Engineer: The target is a thioesterase family protein from a Bacteroidales bacterium: MKPSLTIDLHLEKKIKSEAKHSAMSYGSGLVDVFSTPAMVAHMEQTCNELLLEHMEETETSVGIEICVKHVKATPIGDYITCKAKITEIVKNKITFSVESYDSKGKIGEGIHKRAIINKELFLQGLKN

The starting nanobody, numbered sequentially along the chain, is: EVQLVESGGGLVQAGGSLRLSCVASGIIVRENIMAWYRQPPGNERDWVATIIGEGTSYADSVKGRFTVSRDNAKNTLYLQMNSLEPEDTATYYCWDRNNKIWGQGTLVTVSS

Predicted starting complex, target first:
Amino acid sequence: MKPSLTIDLHLEKKIKSEAKHSAMSYGSGLVDVFSTPAMVAHMEQTCNELLLEHMEETETSVGIEICVKHVKATPIGDYITCKAKITEIVKNKITFSVESYDSKGKIGEGIHKRAIINKELFLQGLKN
Amino acid sequence: EVQLVESGGGLVQAGGSLRLSCVASGIIVRENIMAWYRQPPGNERDWVATIIGEGTSYADSVKGRFTVSRDNAKNTLYLQMNSLEPEDTATYYCWDRNNKIWGQGTLVTVSS
């Protein structure tokens, strides 16, 4: 973990919602809207990208908790913005607040936690 | 070949402003995770700012004074530096995280 990793670091990430993001494509619903799984994936990606310049080259992060509400439906084709902010750092565990927006306002929010780990040691541990 | 060429450094008095440019070739700046770093004399490279898509992130020491941006038509990354302080004296580097490529650096000297 680099010294530049501090509370209140933030990042926004904007994507265009596409058919691959739909509830129908995930099998999580019967309506052609931006799905909850796609929102979660976008939130995790935003948090991961926020950390990239703040980790050593031997390190990566893994998601360990996601707890969110998806409170508004968004038609496919609209743009989604995720806002991520670090709210807590305890040893190697990083807590984020996450919010997602479409063109008309907030569509979801919650928390995400990631652990920063050594890539090689983590992969070796999986083999045992 | 990926190349990053920084320019716009120079000598400036405290309280002044500079805009640094990083012209890229071999990549599309809009598609990559780009950052600015700086290396003060005799010290390690320190992170300054990151730009990913439309999103930006800043070190506390420069927040509110520095703005990272890009011009997609010119394939160029910018760092607007306002209210410069002597502690901002450093060689400034452009970084392409996707290809792990540094530019050559441009020196900024802030006199008191």

Analyst: All structures and binding changes here are predicted, not measured.

Engineer: Should I expect Arg97 to Ala, in the binder's CDR3, to boost binding?

Analyst: No, expect a steep decline. Arg97 forms a salt bridge with target Glu53, rests against target Leu52 and hydrogen-bonds to its backbone. The mutant has no reliable pose, plausibly because alanine has neither the reach nor the charge for those contacts.

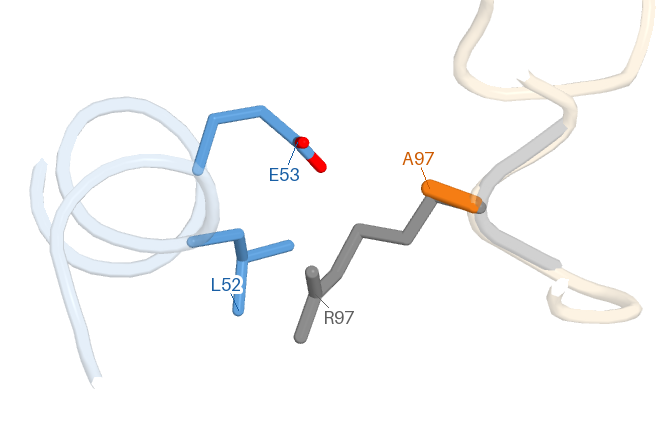
Arg97 to Ala on the parent's pose, with the old side chain gray, the new one orange, and target Leu52 and Glu53 blue. Each close-up shows one of several predicted models, with close polar atoms joined by dashes; some don't hold up in repeat predictions, and the text doesn't count them.

Engineer: Tell me if Trp95 to Tyr, also in CDR3, compromises binding.

Analyst: Yes, predicted binding is badly compromised. Tryptophan's ring NH donates a hydrogen bond to target Glu53. Tyrosine can donate too, but the mutant finds no convincing placement, suggesting that ring shape or donor position matters.

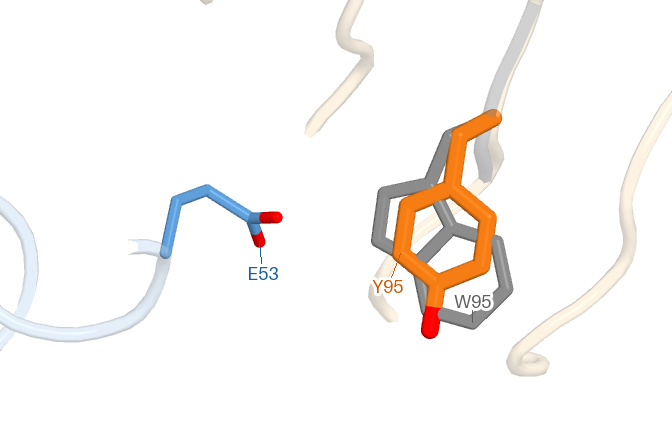
Trp95 to Tyr on the parent's pose, beside target Glu53.

Engineer: Is Tyr58 to Glu with Trp95 to Lys and Arg97 to Lys something I'd regret ordering?

Analyst: Probably; predicted binding gets far worse. Tyr58 in CDR2 only grazes target Leu9, while both CDR3 residues engage target Glu53. Despite the lysines' positive charge, no dependable complex emerges, and the blame can't be assigned to one change.

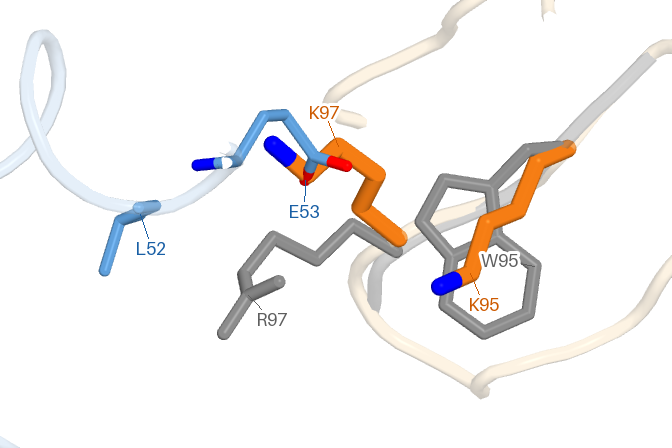
Arg97 to Lys and Trp95 to Lys on the parent's pose, with target Leu52 and Glu53.

Engineer: What is the expected affinity change for Thr56 to Val in CDR2?

Analyst: A predicted increase, so this becomes the parent sequence. A methyl replaces a hydroxyl, but either residue only brushes target His10 and Leu11. Binder Thr50 gains packing on target Glu53, while binder Ile52 loses it on target Leu11. These contacts don't clearly explain the gain.

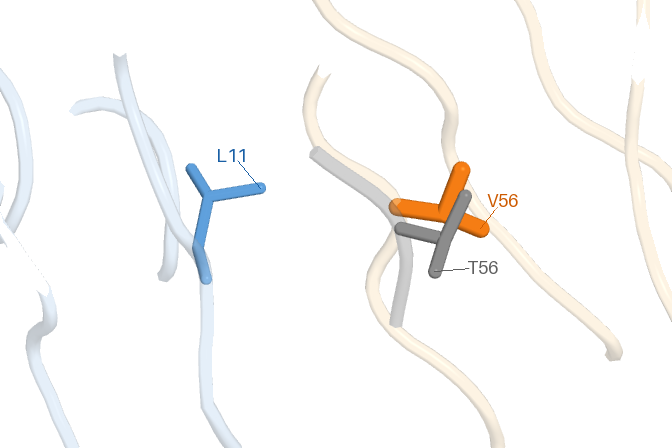
Thr56 to Val beside target Leu11.

Engineer: What's Ile33 to Gln, in CDR1, likely to do to binding?

Analyst: It's predicted to diminish it greatly. Isoleucine hardly reaches target Leu52, whereas glutamine packs against it and hydrogen-bonds to the backbone of target Glu49. Binder Ala35, Ile52 and Glu54 also gain packing, so the contacts leave the loss unexplained.

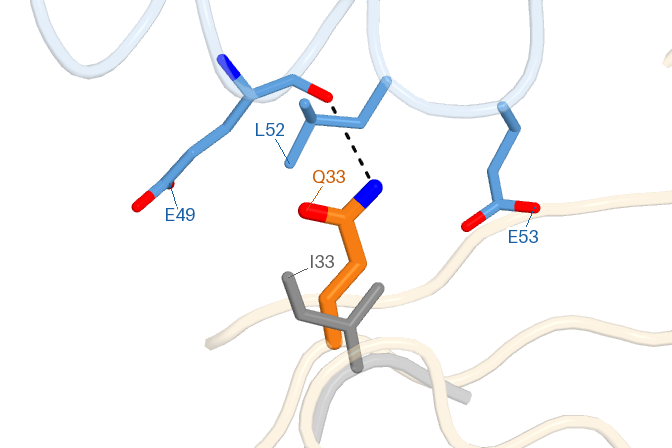
Ile33 to Gln with target Glu49, Leu52 and Glu53.

Engineer: If we introduced Gly55 to Ser in CDR2, should we expect the binder to improve?

Analyst: No, expect a large decline. Glycine skims target Leu11 and Glu12, and with serine the binder can't be placed reliably. The loop, in this sequence, may struggle to accommodate a side chain there.

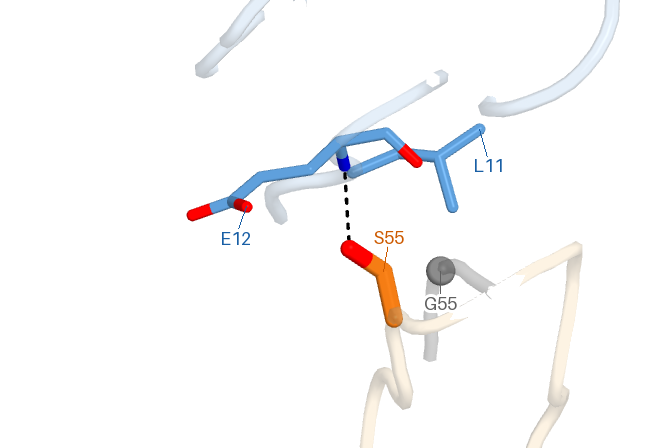
Gly55 to Ser near target Leu11 and Glu12.

Engineer: Should I expect Ile33 to Leu, Ile52 to Val and Arg97 to Lys together to boost binding?

Analyst: No, expect a sharp drop. In the parent, Ile33 grazes target Leu52, Ile52 in CDR2 leans on target Glu49, and Arg97 pairs with target Glu53. Each change is conservative, yet together they leave the pose uncertain, with no single cause isolated.

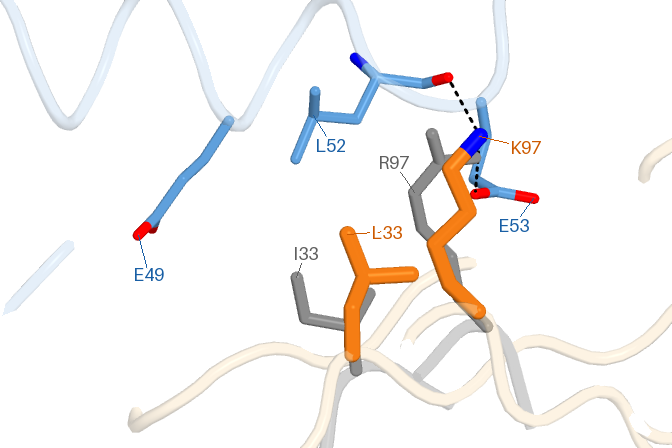
Arg97 to Lys and Ile33 to Leu with target Glu49, Leu52 and Glu53.

Engineer: Tell me if combining Ile33 to His, Ile52 to Val and Gly55 to Ser compromises binding.

Analyst: It doesn't; it's predicted to strengthen it, and all three join the parent sequence. Where isoleucine made only glancing contact, His33 hydrogen-bonds to target Glu49 and Glu53 and packs against them and Leu52. Its polar ring suits that acidic patch.

Binder Val52 keeps the packing on target Glu49 and adds Leu11. Ser55, unlike glycine, settles against target Glu12 and hydrogen-bonds to its backbone. Binder Thr50 loses its packing on target Glu53, and binder Ser57 its bond to the backbone of target His10. No change earns sole credit, and since Ser55 alone fares badly, its effect apparently depends on context.

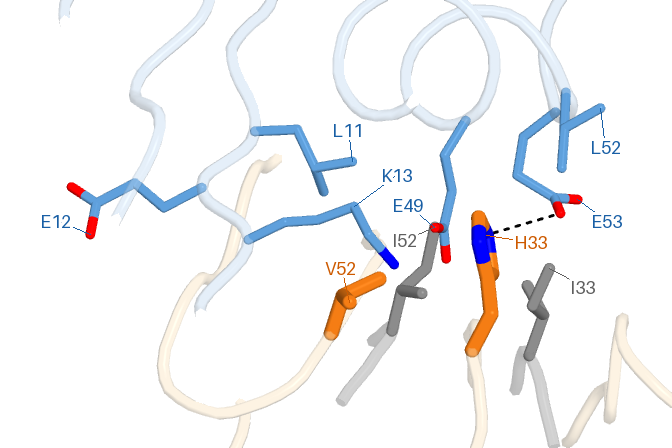
Ile33 to His and Ile52 to Val with target Leu11, Glu12, Lys13, Glu49, Leu52 and Glu53.

Engineer: Is Val52 to Arg something I'd regret ordering, binding-wise?

Analyst: Probably; predicted binding gets worse. Arginine keeps valine's contact with target Leu11 and forms a salt bridge with target Glu49, but sits near the positive target Lys13. Binder Ser55 loses its hydrogen bond, and His33 its packing on target Leu52. Repulsion and those losses may outweigh the bridge and new backbone bonds from binder Glu54 and Val56.

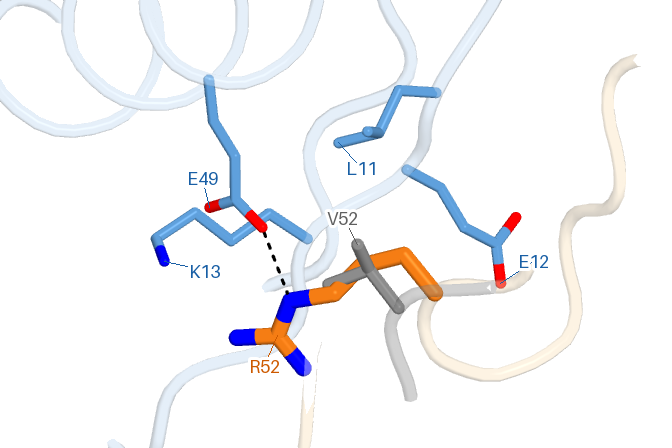
Val52 to Arg with target Leu11, Glu12, Lys13 and Glu49.

Engineer: What is the expected affinity change for the Val52 to Phe mutant?

Analyst: A large predicted decrease. Valine fits against target Leu11 and Glu49, while phenylalanine yields no trustworthy pose. Its ring is probably too bulky for that space.

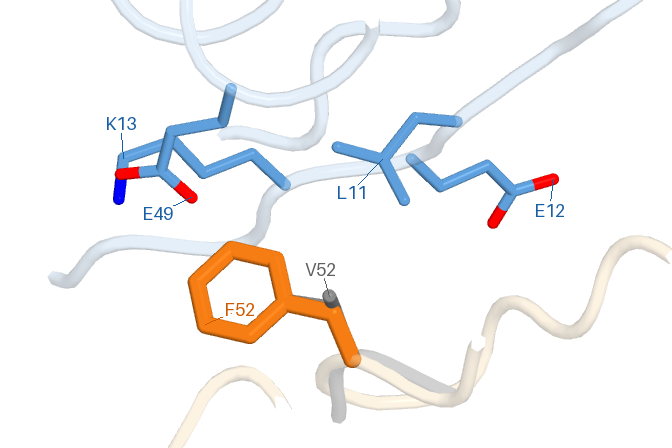
Val52 to Phe with target Leu11, Glu12, Lys13 and Glu49.

Engineer: What's Arg97 to Lys alone likely to do to binding?

Analyst: Expect it to diminish it severely. Lysine keeps the charge, yet the complex is no longer well defined. Arginine's longer reach and forked guanidinium group may be needed to engage target Glu53 and the target's Leu52 backbone together.

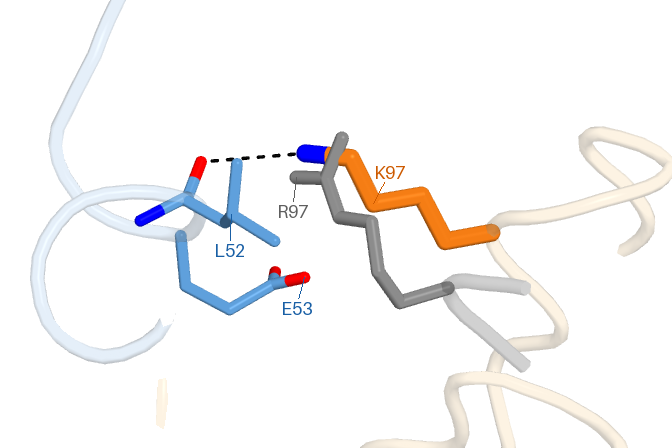
Arg97 to Lys beside target Leu52 and Glu53.

Engineer: If we introduced Val52 to Tyr, Ser57 to Arg and Arg97 to Ser, should we expect improvement?

Analyst: No, expect a major decline. The parent's Val52 lies against target Leu11 and Glu49, and its Ser57, in CDR2, against target His10. Enlarging both while removing Arg97's salt bridge leaves no credible pose, and any of these could contribute.

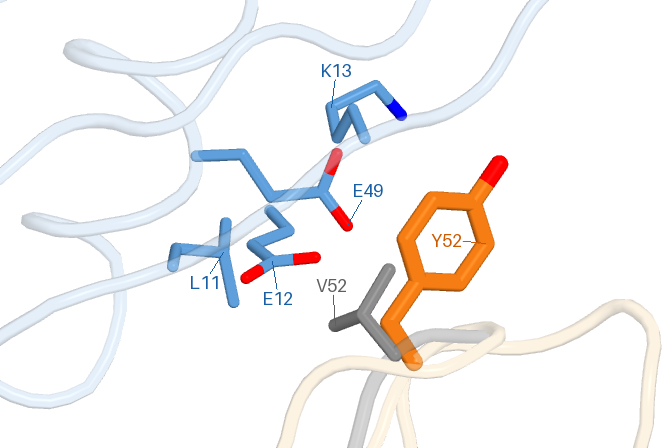
Val52 to Tyr on the parent's pose, with target Leu11, Glu12, Lys13 and Glu49.

Engineer: Should I expect Arg97 to Asn to boost binding?

Analyst: No, expect much weaker binding. Asparagine can donate hydrogen bonds, but it is short and neutral, probably a poor substitute against target Leu52 and Glu53. The mutant's placement is unresolved.

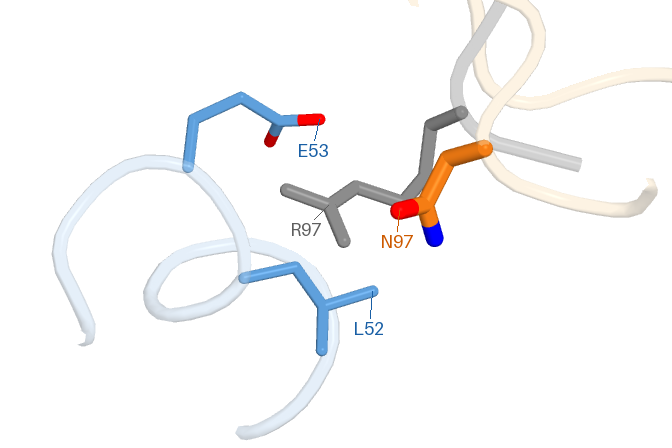
Arg97 to Asn beside target Leu52 and Glu53.

Engineer: Tell me if His33 to Thr, Ser55 to Gly and Arg97 to His together compromise binding.

Analyst: Yes, predicted binding suffers heavily. Thr33 touches target Leu52 but lacks histidine's bonds to target Glu49 and Glu53. Gly55 still bonds to target Glu12, backbone to backbone. His97 packs against target Leu52 and Glu53 and hydrogen-bonds to the latter, without arginine's salt bridge or backbone bond. Poorer pairing with the acidic patch may be responsible, despite contacts gained by binder Ala35, Thr50 and Ser57.

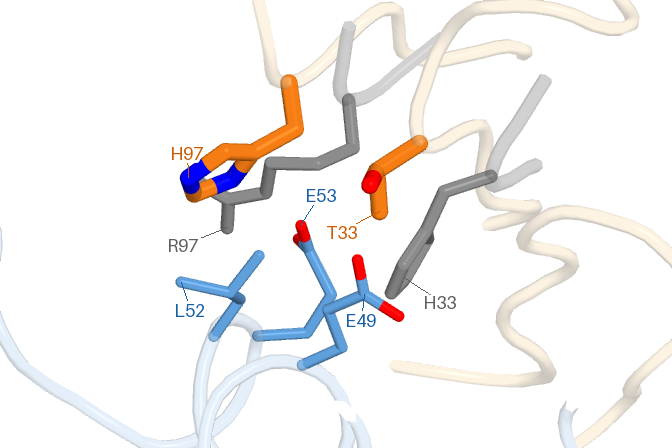
His33 to Thr and Arg97 to His with target Glu49, Leu52 and Glu53.

Engineer: Would I regret ordering Gly53 to Asp, in CDR2?

Analyst: No, it improves predicted binding and enters the parent sequence. Glycine has no lasting target contact, whereas aspartate hydrogen-bonds to the backbone of target Lys14. Binder Val56 also gains a backbone bond to target His10. Better anchoring along this strand seems to outweigh the packing lost by binder His33 on target Leu52 and binder Val52 on target Glu49.

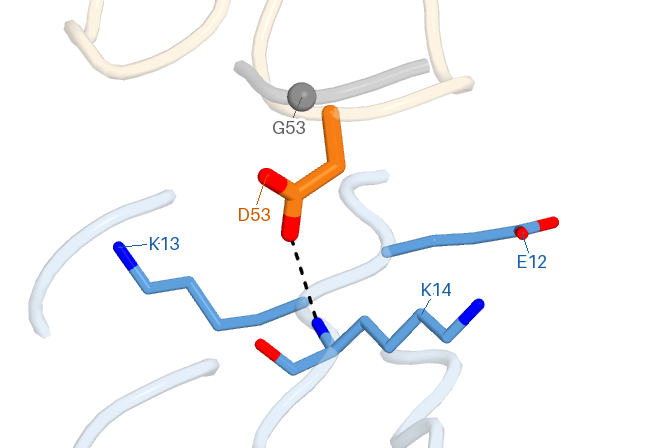
Gly53 to Asp with target Glu12, Lys13 and Lys14.

Engineer: What is the expected affinity change for His33 to Lys?

Analyst: A steep predicted decrease. Histidine bonds to target Glu49 and Glu53. Lysine's charge complements both, yet it gives no settled pose, suggesting that ring geometry matters more than charge.

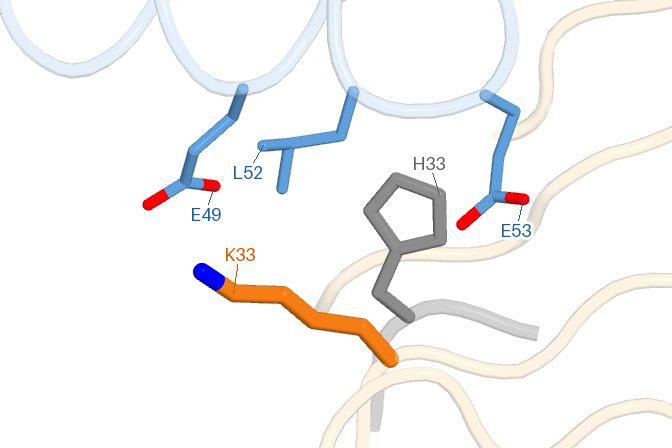
His33 to Lys with target Glu49, Leu52 and Glu53.

Engineer: What's Arg97 to Lys likely to do now that the binder carries Asp53?

Analyst: Expect greatly diminished binding again. No reliable pose remains, so the added strand contacts apparently can't replace arginine's hold on target Leu52 and Glu53.

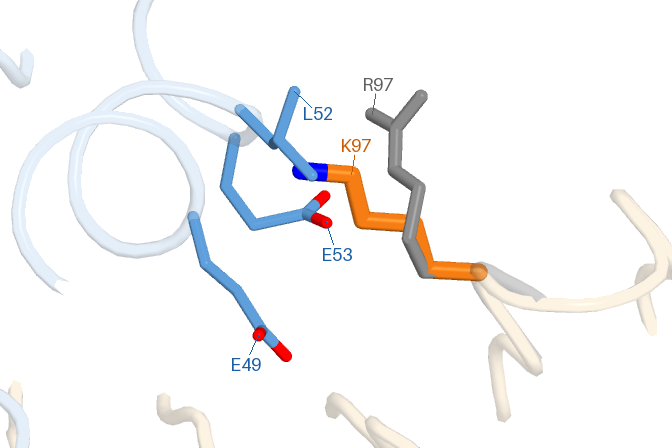
Arg97 to Lys on the parent's pose, with target Glu49, Leu52 and Glu53.

Engineer: Which design comes out best overall?

Analyst: The one carrying Ile33 to His, Ile52 to Val, Gly53 to Asp, Gly55 to Ser and Thr56 to Val. It is predicted to bind far better than the start, with a confidently modelled interface: EVQLVESGGGLVQAGGSLRLSCVASGIIVRENHMAWYRQPPGNERDWVATIVDESVSYADSVKGRFTVSRDNAKNTLYLQMNSLEPEDTATYYCWDRNNKIWGQGTLVTVSS

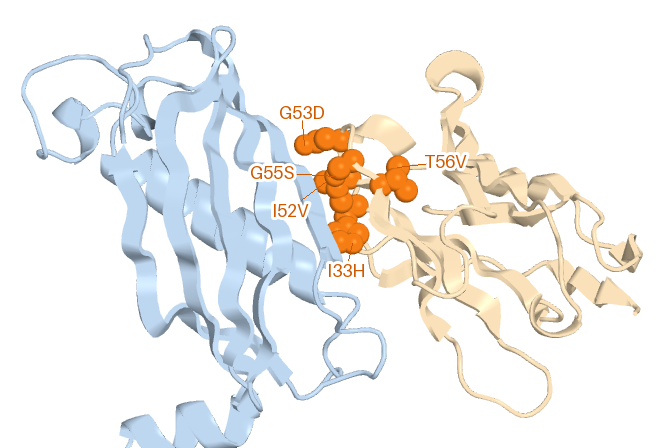
The final complex, with the target pale blue, the binder pale orange and side chains that differ from the start as orange spheres.

Engineer: What does this target want from a binder?

Analyst: The predictions favor surrounding target Glu53 with well-placed hydrogen-bond donors: binder His33, Tyr37, Trp95 and Arg97, with the arginine supplying a salt bridge. The binder's Trp47 adds packing against target Ser4, Leu9, Glu53 and His54, though no mutant tests it or its framework neighbor Tyr37.

Along the target strand from His10 to Lys14, they favor compact CDR2 residues: Val52 for packing on target Leu11, Asp53 and Ser55 for bonds to the target's backbone, and Val56 beside target His10. Ser55 is favored only in the company of His33 and Val52.

They argue against bulky or positive side chains at binder position 52, glutamine or lysine at 33, tyrosine at 95, and every replacement tried for Arg97, even lysine.